User: Which surface of haloacetate dehalogenase H-1 from Sulfitobacter does this 77-residue minibinder cover?

Target: MPDLTLDDLSLHYEIEGDGPPLVLLAGMLSDNAAWTPLIPLLRDRFTLIRPDNRTTGRTTPVNAPATMNDMVQDVVALMDHLGHPRFHVAGHSMGGLMTLEVAGLFPDRVASATVMASGRVRSPRTTAVFEALLAIRRMPGGEEAWLRALYPWIFRPEFFAQPGSVEAALEAAQAYPYAQTADAMAHQLDAFKAFRPQARLSDIACPTLILYAAQDVLVPPALARPGFEGIADLREATVEDAGHSIVWDAPQSVVSHLDDFLSAHPFS

Starting binder: SKLRKKILAEAEKAFDKFMDYLYDHLIEDVEVNKEAWKLLYAAEKAAKYGKNDKEAEEAAKKLYDFMEKFIEEQKKK

Predicted complex (target, then binder):
Amino acid sequence: MPDLTLDDLSLHYEIEGDGPPLVLLAGMLSDNAAWTPLIPLLRDRFTLIRPDNRTTGRTTPVNAPATMNDMVQDVVALMDHLGHPRFHVAGHSMGGLMTLEVAGLFPDRVASATVMASGRVRSPRTTAVFEALLAIRRMPGGEEAWLRALYPWIFRPEFFAQPGSVEAALEAAQAYPYAQTADAMAHQLDAFKAFRPQARLSDIACPTLILYAAQDVLVPPALARPGFEGIADLREATVEDAGHSIVWDAPQSVVSHLDDFLSAHPFS
Amino acid sequence: SKLRKKILAEAEKAFDKFMDYLYDHLIEDVEVNKEAWKLLYAAEKAAKYGKNDKEAEEAAKKLYDFMEKFIEEQKKK
Repeated sequence: MPDLTLDDLSLHYEIEGDGPPLVLLAGMLSDNAAWTPLIPLLRDRFTLIRPDNRTTGRTTPVNAPATMNDMVQDVVALMDHLGHPRFHVAGHSMGGLMTLEVAGLFPDRVASATVMASGRVRSPRTTAVFEALLAIRRMPGGEEAWLRALYPWIFRPEFFAQPGSVEAALEAAQAYPYAQTADAMAHQLDAFKAFRPQARLSDIACPTLILYAAQDVLVPPALARPGFEGIADLREATVEDAGHSIVWDAPQSVVSHLDDFLSAHPFS
Repeated sequence: SKLRKKILAEAEKAFDKFMDYLYDHLIEDVEVNKEAWKLLYAAEKAAKYGKNDKEAEEAAKKLYDFMEKFIEEQKKK
């Protein structure tokens, strides 16, 4: 039930755990639940703060203005509300772009930045994938079909070799009571397509980890890598056994890299 | 200096338009992206840490020259 009122927006967030604040920023088509596999692995060491970005989850109204810059300002407003003048930020995909914006525009607020399965290079293929998924979703019978079309882009190949894994993912998605609607998905996609970074990577003062997913076919590491080289205190690592949904494909590996990184950069 | 900030801001605007060009023409080329980002970062470094305004101008010019040459070559195809 934790919500923060911002002008005409009710920003929903989940908070749990103890320790230094770590805000986790979800990507396209995702909300706070995207981080579920990491929570039991991190909550004893960090206070985990997981907002639902505009257009997702329980953040309302779903038709509120939604630019990426609005979402970045929401994160800072949330951390002000929670009394955290400094914090760690980690983001997946679109949330990784948000992470770099927060770190570059508010360098005095960010103790460290972690960017997962993300890239600043605009890809027409990535846009075409999301546009096709939305078109499928809007067809008769499309609420299942679009998920079946999504999964090959985001999960590692091994996911499909395990009996029942697709069916289990579909059942979980269909049972989720806070699922993004097709219209909210379209609204989010427009915000993503219009996004132009306002932060300069050279203004990022904090240690920054880029975590690539080796099997990511939606945001391939080779295409993404050139867009991060301007970060002064840059570390890069690769999770070998994951696709784009790096948190779900390889949660233990993600936590191992994140723990090593955050342990090397404590604050408080 | 104010001149270096203006040089960088103009280079960034041109870079954004170049990325829009690549996007609009369905160009997803790792090497073109790598070179364009490399030249932008050099312009940022020259504007922030360069010895003089000339270094910022020269770094921005390398970026402009690369982008213009690439677009000219695409139009011939």

Reply: Its two helices and connecting loop cover three stretches of the target: Arg120 to Thr127, Arg196 to Asp203, and Ala222 to Gly230. This surface mixes arginines with nonpolar residues. Every structure and outcome here is computed, with no experiment behind it.

User: Is this binder improved by W37D?

Reply: It appears not; predicted binding worsens sharply. The binder's Trp37 rests against the target's Arg120, Pro226 and Gly227, and with aspartate no reliable pose emerges. A short, charged side chain probably cannot replace that broad ring.

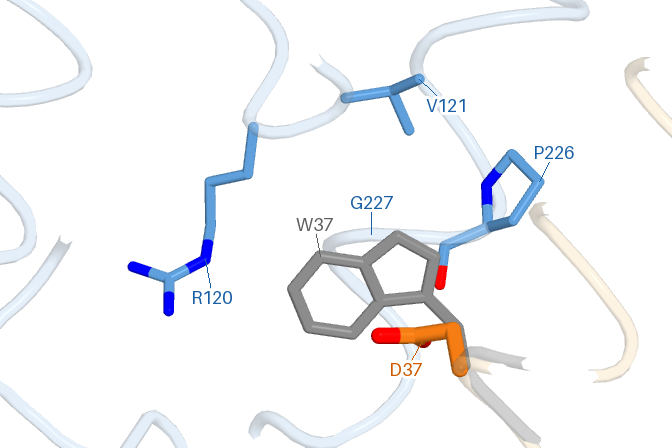
W37D overlaid on the earlier pose, with the old side chain gray, the new one orange, and target Arg120, Val121, Pro226 and Gly227 blue. These views use one predicted model apiece and draw its polar contacts as dashes; the text goes by what most predictions agree on, which may be fewer bonds.

User: Does Y23G leave binding unchanged?

Reply: No, predicted binding goes far down. The binder's Tyr23 lies along target Arg122, Ser123 and Pro124 and hydrogen-bonds to Thr127. Glycine removes that side chain and may loosen the first helix, and the binder's placement becomes uncertain.

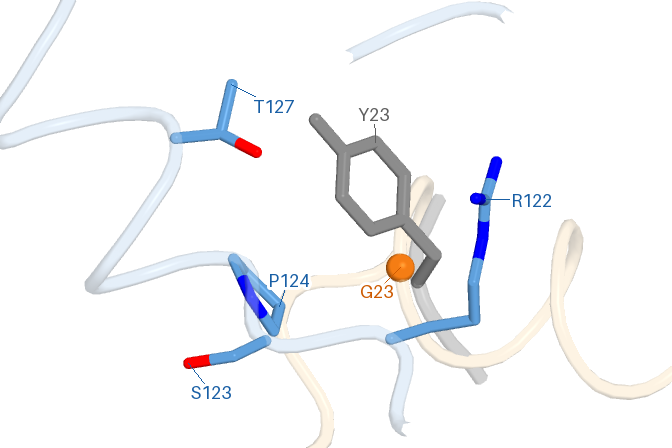
Y23G beside target Arg122, Ser123, Pro124 and Thr127.

User: Say we engineer K48N into the binder. Gain, loss, or no real change?

Reply: No real change is predicted. The binder's Lys48 hydrogen-bonds to target Ser202 and forms a salt bridge with Asp203, while asparagine only grazes Ser202. Those bonds seem dispensable, and the starting design remains the template, the best so far.

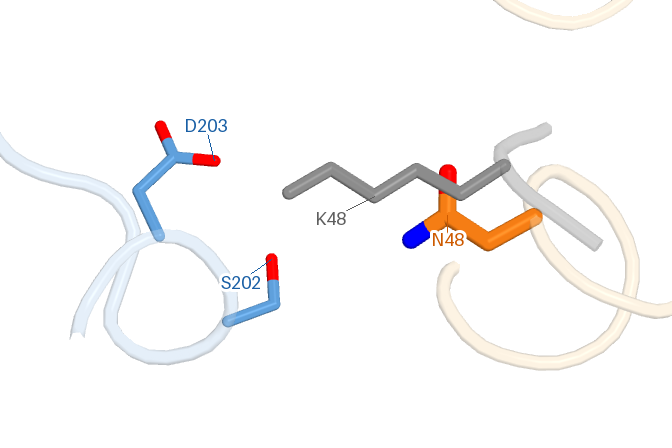
K48N with target Ser202 and Asp203.

User: Is the binder improved by Y23H?

Reply: It appears so, with a large predicted gain. Histidine keeps the packing against target Arg122, Pro124 and Thr127 and the hydrogen bond to Thr127, dropping only Ser123. The smaller ring may fit better, though the contacts don't explain so large a gain. His23 joins the template.

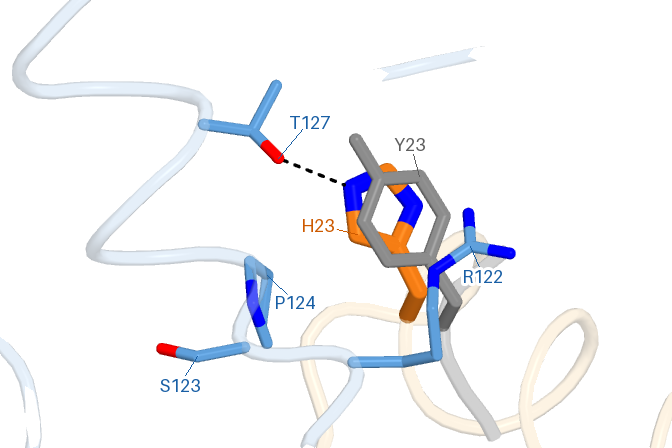
Y23H among target Arg122, Ser123, Pro124 and Thr127.

User: Does W37L leave binding unchanged?

Reply: No, modelled binding falls steeply, with no dependable pose. Leucine is nonpolar but lacks tryptophan's flat face, which suggests that hydrophobicity alone is insufficient against target Arg120, Pro226 and Gly227.

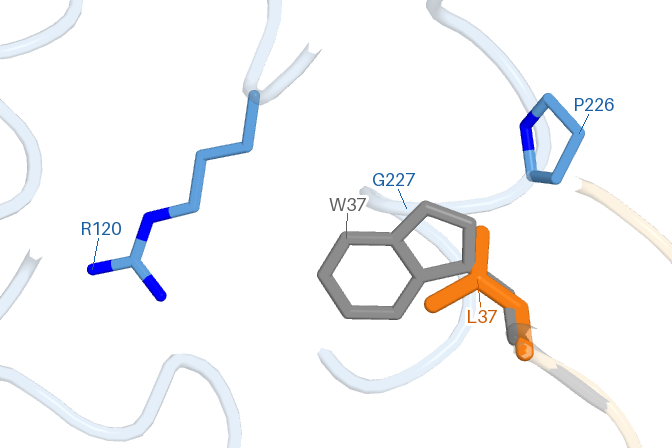
W37L overlaid on the earlier pose, near target Arg120, Pro226 and Gly227.

User: Say we introduce N33Y. Gain, loss, or no real change?

Reply: A predicted gain. In the template, Asn33 touches target Leu223 and hydrogen-bonds to its backbone. Tyrosine gives up that bond but contacts both Val121 and Leu223, and the wider nonpolar coverage plausibly outweighs the loss. Tyr33 is carried forward.

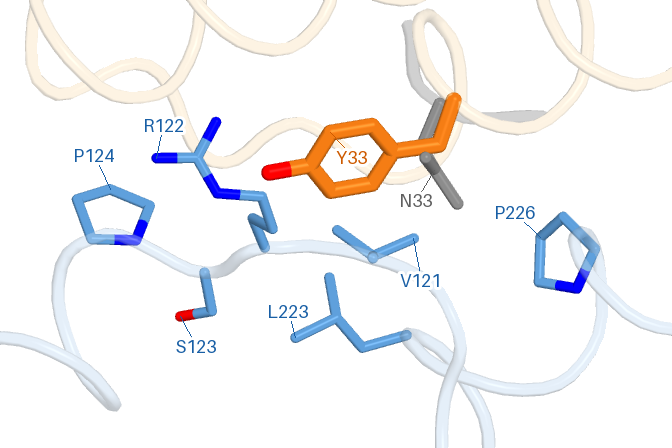
N33Y with nearby target residues, including Val121 and Leu223.

User: Is the template improved by E28T+K34L?

Reply: It appears not; predicted binding is much worse, and the pose is unresolved. The binder's Glu28, in the loop, hydrogen-bonds to target Ser123 and pairs with Arg125, while its Lys34 leans on target Pro226. Losing the charge pair may matter, but this trial cannot separate the swaps.

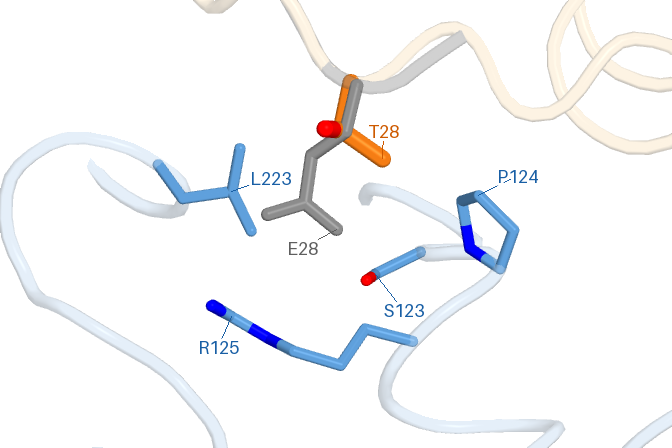
E28T overlaid on the earlier pose, by target Ser123, Pro124, Arg125 and Leu223.

User: Does I27Q leave binding unchanged?

Reply: No, computed binding drops heavily, without a trustworthy pose. The binder's Ile27 only brushes target Pro124, so its contacts don't explain this. It may help shape the loop.

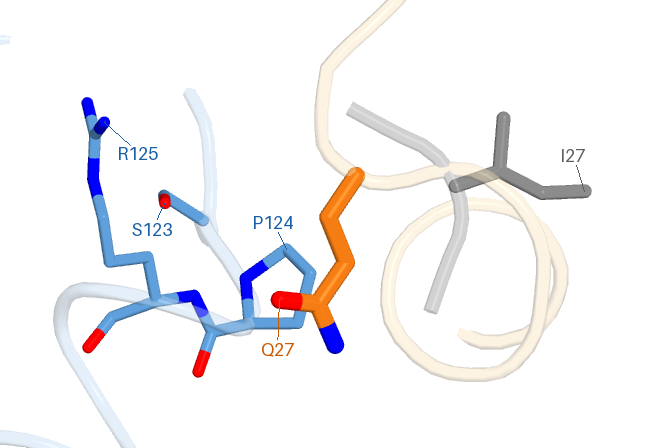
I27Q overlaid on the earlier pose, near target Ser123, Pro124 and Arg125.

User: Suppose we put in E12P. Gain, loss, or no real change?

Reply: A large predicted loss. The binder's Glu12 forms a salt bridge with target Arg200, whereas the variant has no convincing placement. Proline removes the charge and probably distorts the first helix too.

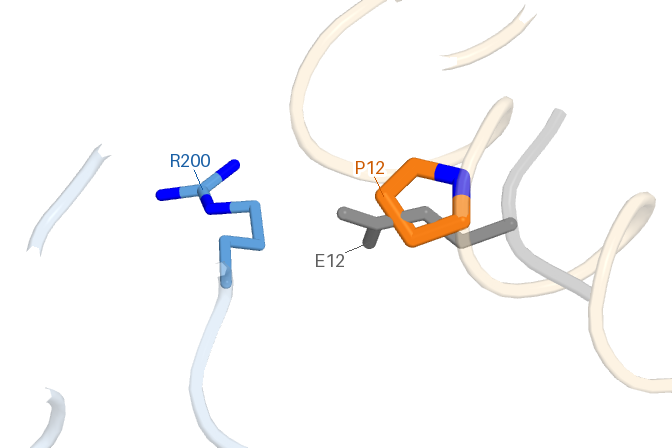
E12P beside target Arg200.

User: Is the binder improved by E44I?

Reply: It appears not; modelled binding worsens greatly. The template's Glu44 only skims target Arg200, Leu201 and Ser202. Isoleucine makes no consistent contact, and the binder's Leu8 also loses target Arg200, suggesting a wider shift in how the binder sits.

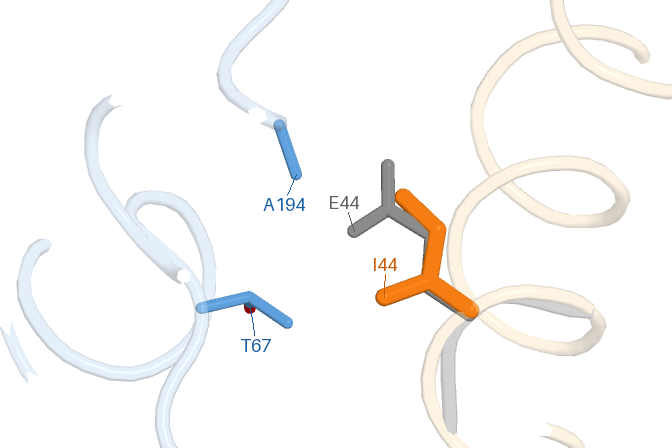
E44I with the old binder overlaid on the new pose, showing target Thr67 and Ala194.

User: Does H23P leave binding unchanged?

Reply: No, predicted binding goes far down, and the pose becomes doubtful. Proline cannot supply histidine's hydrogen bond to target Thr127, and it likely strains the helix that faces Arg122 and Pro124.

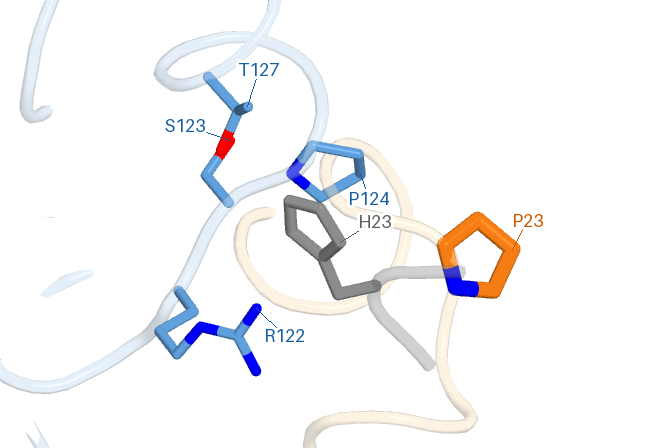
H23P overlaid on the earlier pose, with target Arg122, Ser123, Pro124 and Thr127.

User: Say we engineer in E28W. Gain, loss, or no real change?

Reply: A large loss is predicted, with no settled pose. The binder's Glu28 fits against target Pro124 and Leu223 while bonding to Ser123 and Arg125. Bulky, neutral tryptophan cannot form the salt bridge, so this site probably prefers an acid.

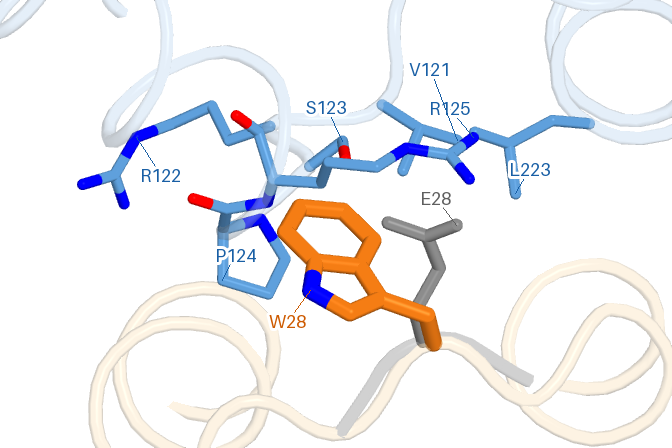
E28W overlaid on the earlier pose, among target residues including Ser123, Arg125 and Leu223.

User: Is the template improved by H23E+Y41F?

Reply: It appears not; predicted binding worsens. The binder's Glu23 gains a salt bridge to target Arg122 but loses histidine's packing and its bond to Thr127. Its Phe41 reaches target Leu201, Gly227, Glu229 and Gly230, where Tyr41 meets only Gly230, and its Leu26 picks up target Pro124. The losses at 23 may outweigh these additions, though neither swap is tested alone.

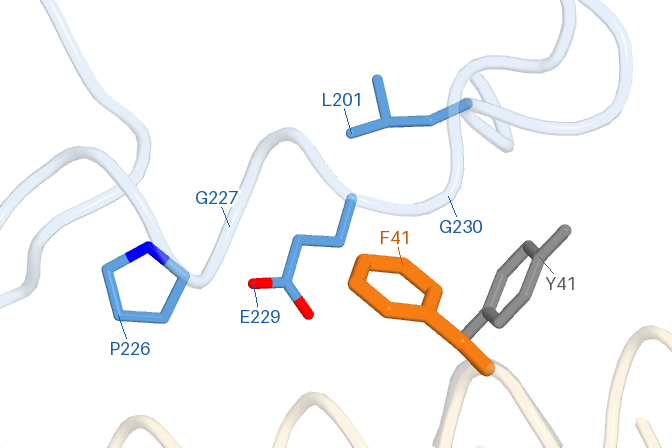
Y41F with target Leu201, Pro226, Gly227, Glu229 and Gly230.

User: Does Y33Q leave binding unchanged?

Reply: No, computed binding falls sharply. Glutamine still touches target Val121 and adds a hydrogen bond to the Arg122 backbone, but loses Leu223. The binder's Glu28 also loses its salt bridge to target Arg125. The ring may both span the nonpolar pair and steady the nearby loop.

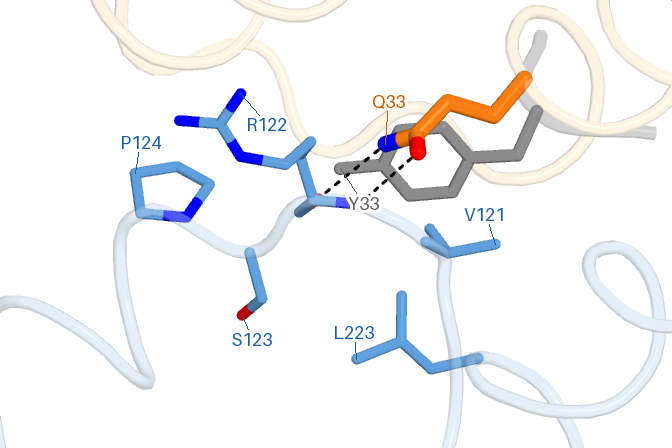
Y33Q near target residues including Val121, Arg122 and Leu223.

User: Say we make W37F+Y41N. Gain, loss, or no real change?

Reply: A predicted gain. The binder's Phe37 keeps tryptophan's contacts with target Arg120, Pro226 and Gly227 and adds Val121. Its Asn41 meets target Gly230 as tyrosine does, and its Asp16 now touches target Arg196. This fits a preference for an aromatic ring at 37, but neither swap can take sole credit. Both enter the template.

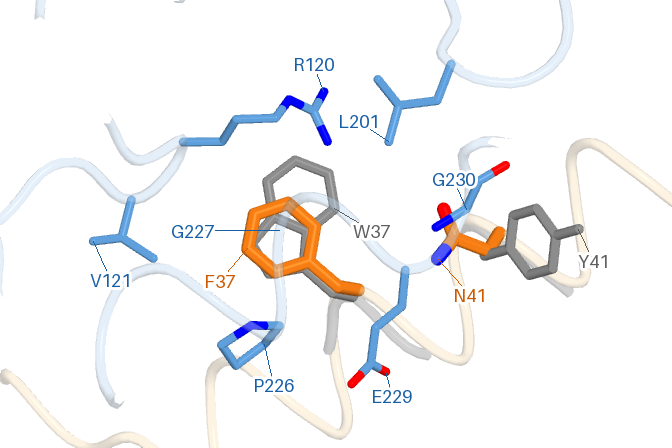
W37F+Y41N with target residues including Arg120, Val121, Pro226, Gly227 and Gly230.

User: Is this binder improved by I27K+F37K?

Reply: It appears not; modelled binding is far weaker, with no reliable pose. Lysines replace the loop isoleucine near target Pro124 and the ring against Arg120, Val121, Pro226 and Gly227. Lost packing and positive charge near arginines could both hurt, and either swap might be responsible.

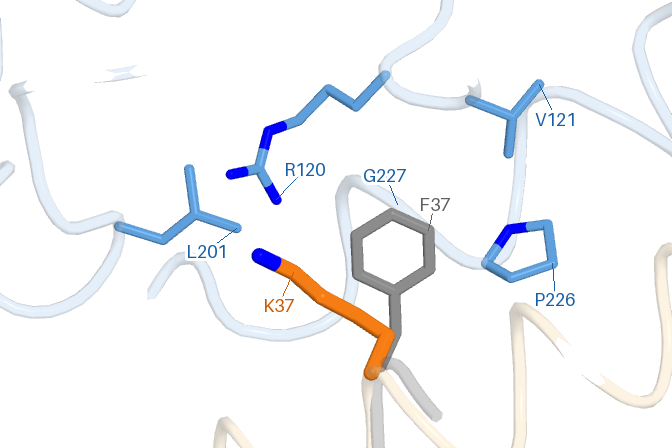
F37K overlaid on the earlier pose, by target Arg120, Val121, Leu201, Pro226 and Gly227.

User: Does Y49W leave binding unchanged?

Reply: Yes, it is predicted to stay about the same. The binder's Tyr49 grazes target Ser202, and tryptophan rests on it more fully. More contact with one small polar residue apparently adds little, so the template keeps Tyr49.

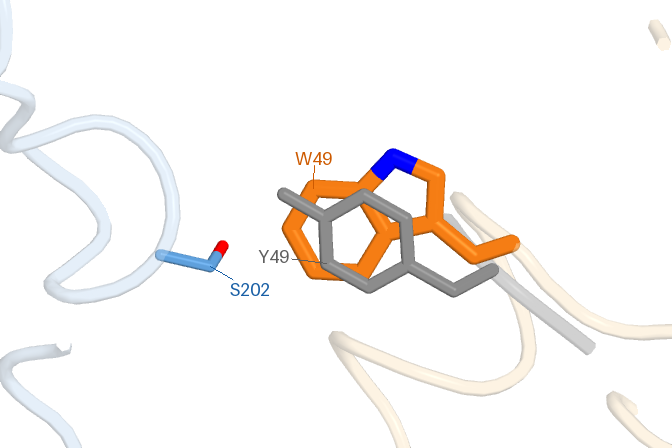
Y49W beside target Ser202.

User: Which design comes out best?

Reply: The one carrying Y23H+N33Y+W37F+Y41N. It is predicted to bind far better than the start, with a confidently modelled interface.

Final binder: SKLRKKILAEAEKAFDKFMDYLHDHLIEDVEVYKEAFKLLNAAEKAAKYGKNDKEAEEAAKKLYDFMEKFIEEQKKK

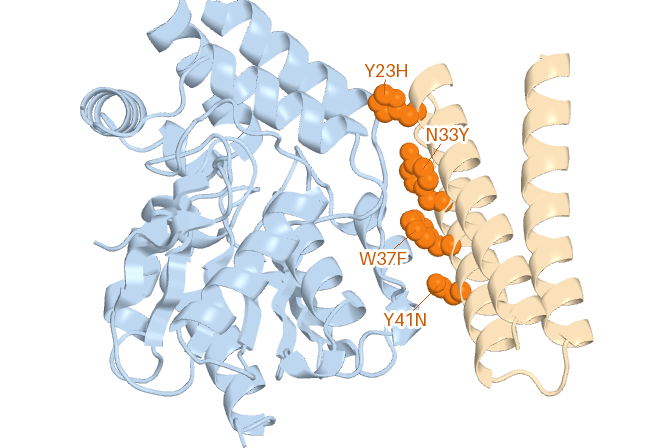
The final complex, with the target pale blue, the binder pale orange, and side chains that differ from the start as orange spheres.

User: What does this target want from a binder?

Reply: The predictions favor rings at three binder positions. Histidine at 23 lies against target Arg122 and Pro124 and hydrogen-bonds to Thr127. Tyrosine at 33 spans target Val121 and Leu223. An aromatic at 37 covers target Arg120, Pro226 and Gly227, with phenylalanine doing best in combination with asparagine at 41.

They also favor keeping the binder's acids opposite arginines, with Glu28 facing target Arg125 and Glu12 facing target Arg200. The binder's Asp20 pairs with target Arg122 and Arg196, though no trial tests it. Its Ile27 and Glu44 are worth retaining even where their contacts look slight, while positions 48 and 49 tolerate the swaps tried.

The predictions argue against proline or glycine at the first helix's contact positions, nonaromatic side chains at 37, amides at 33, and replacing the acid at 28.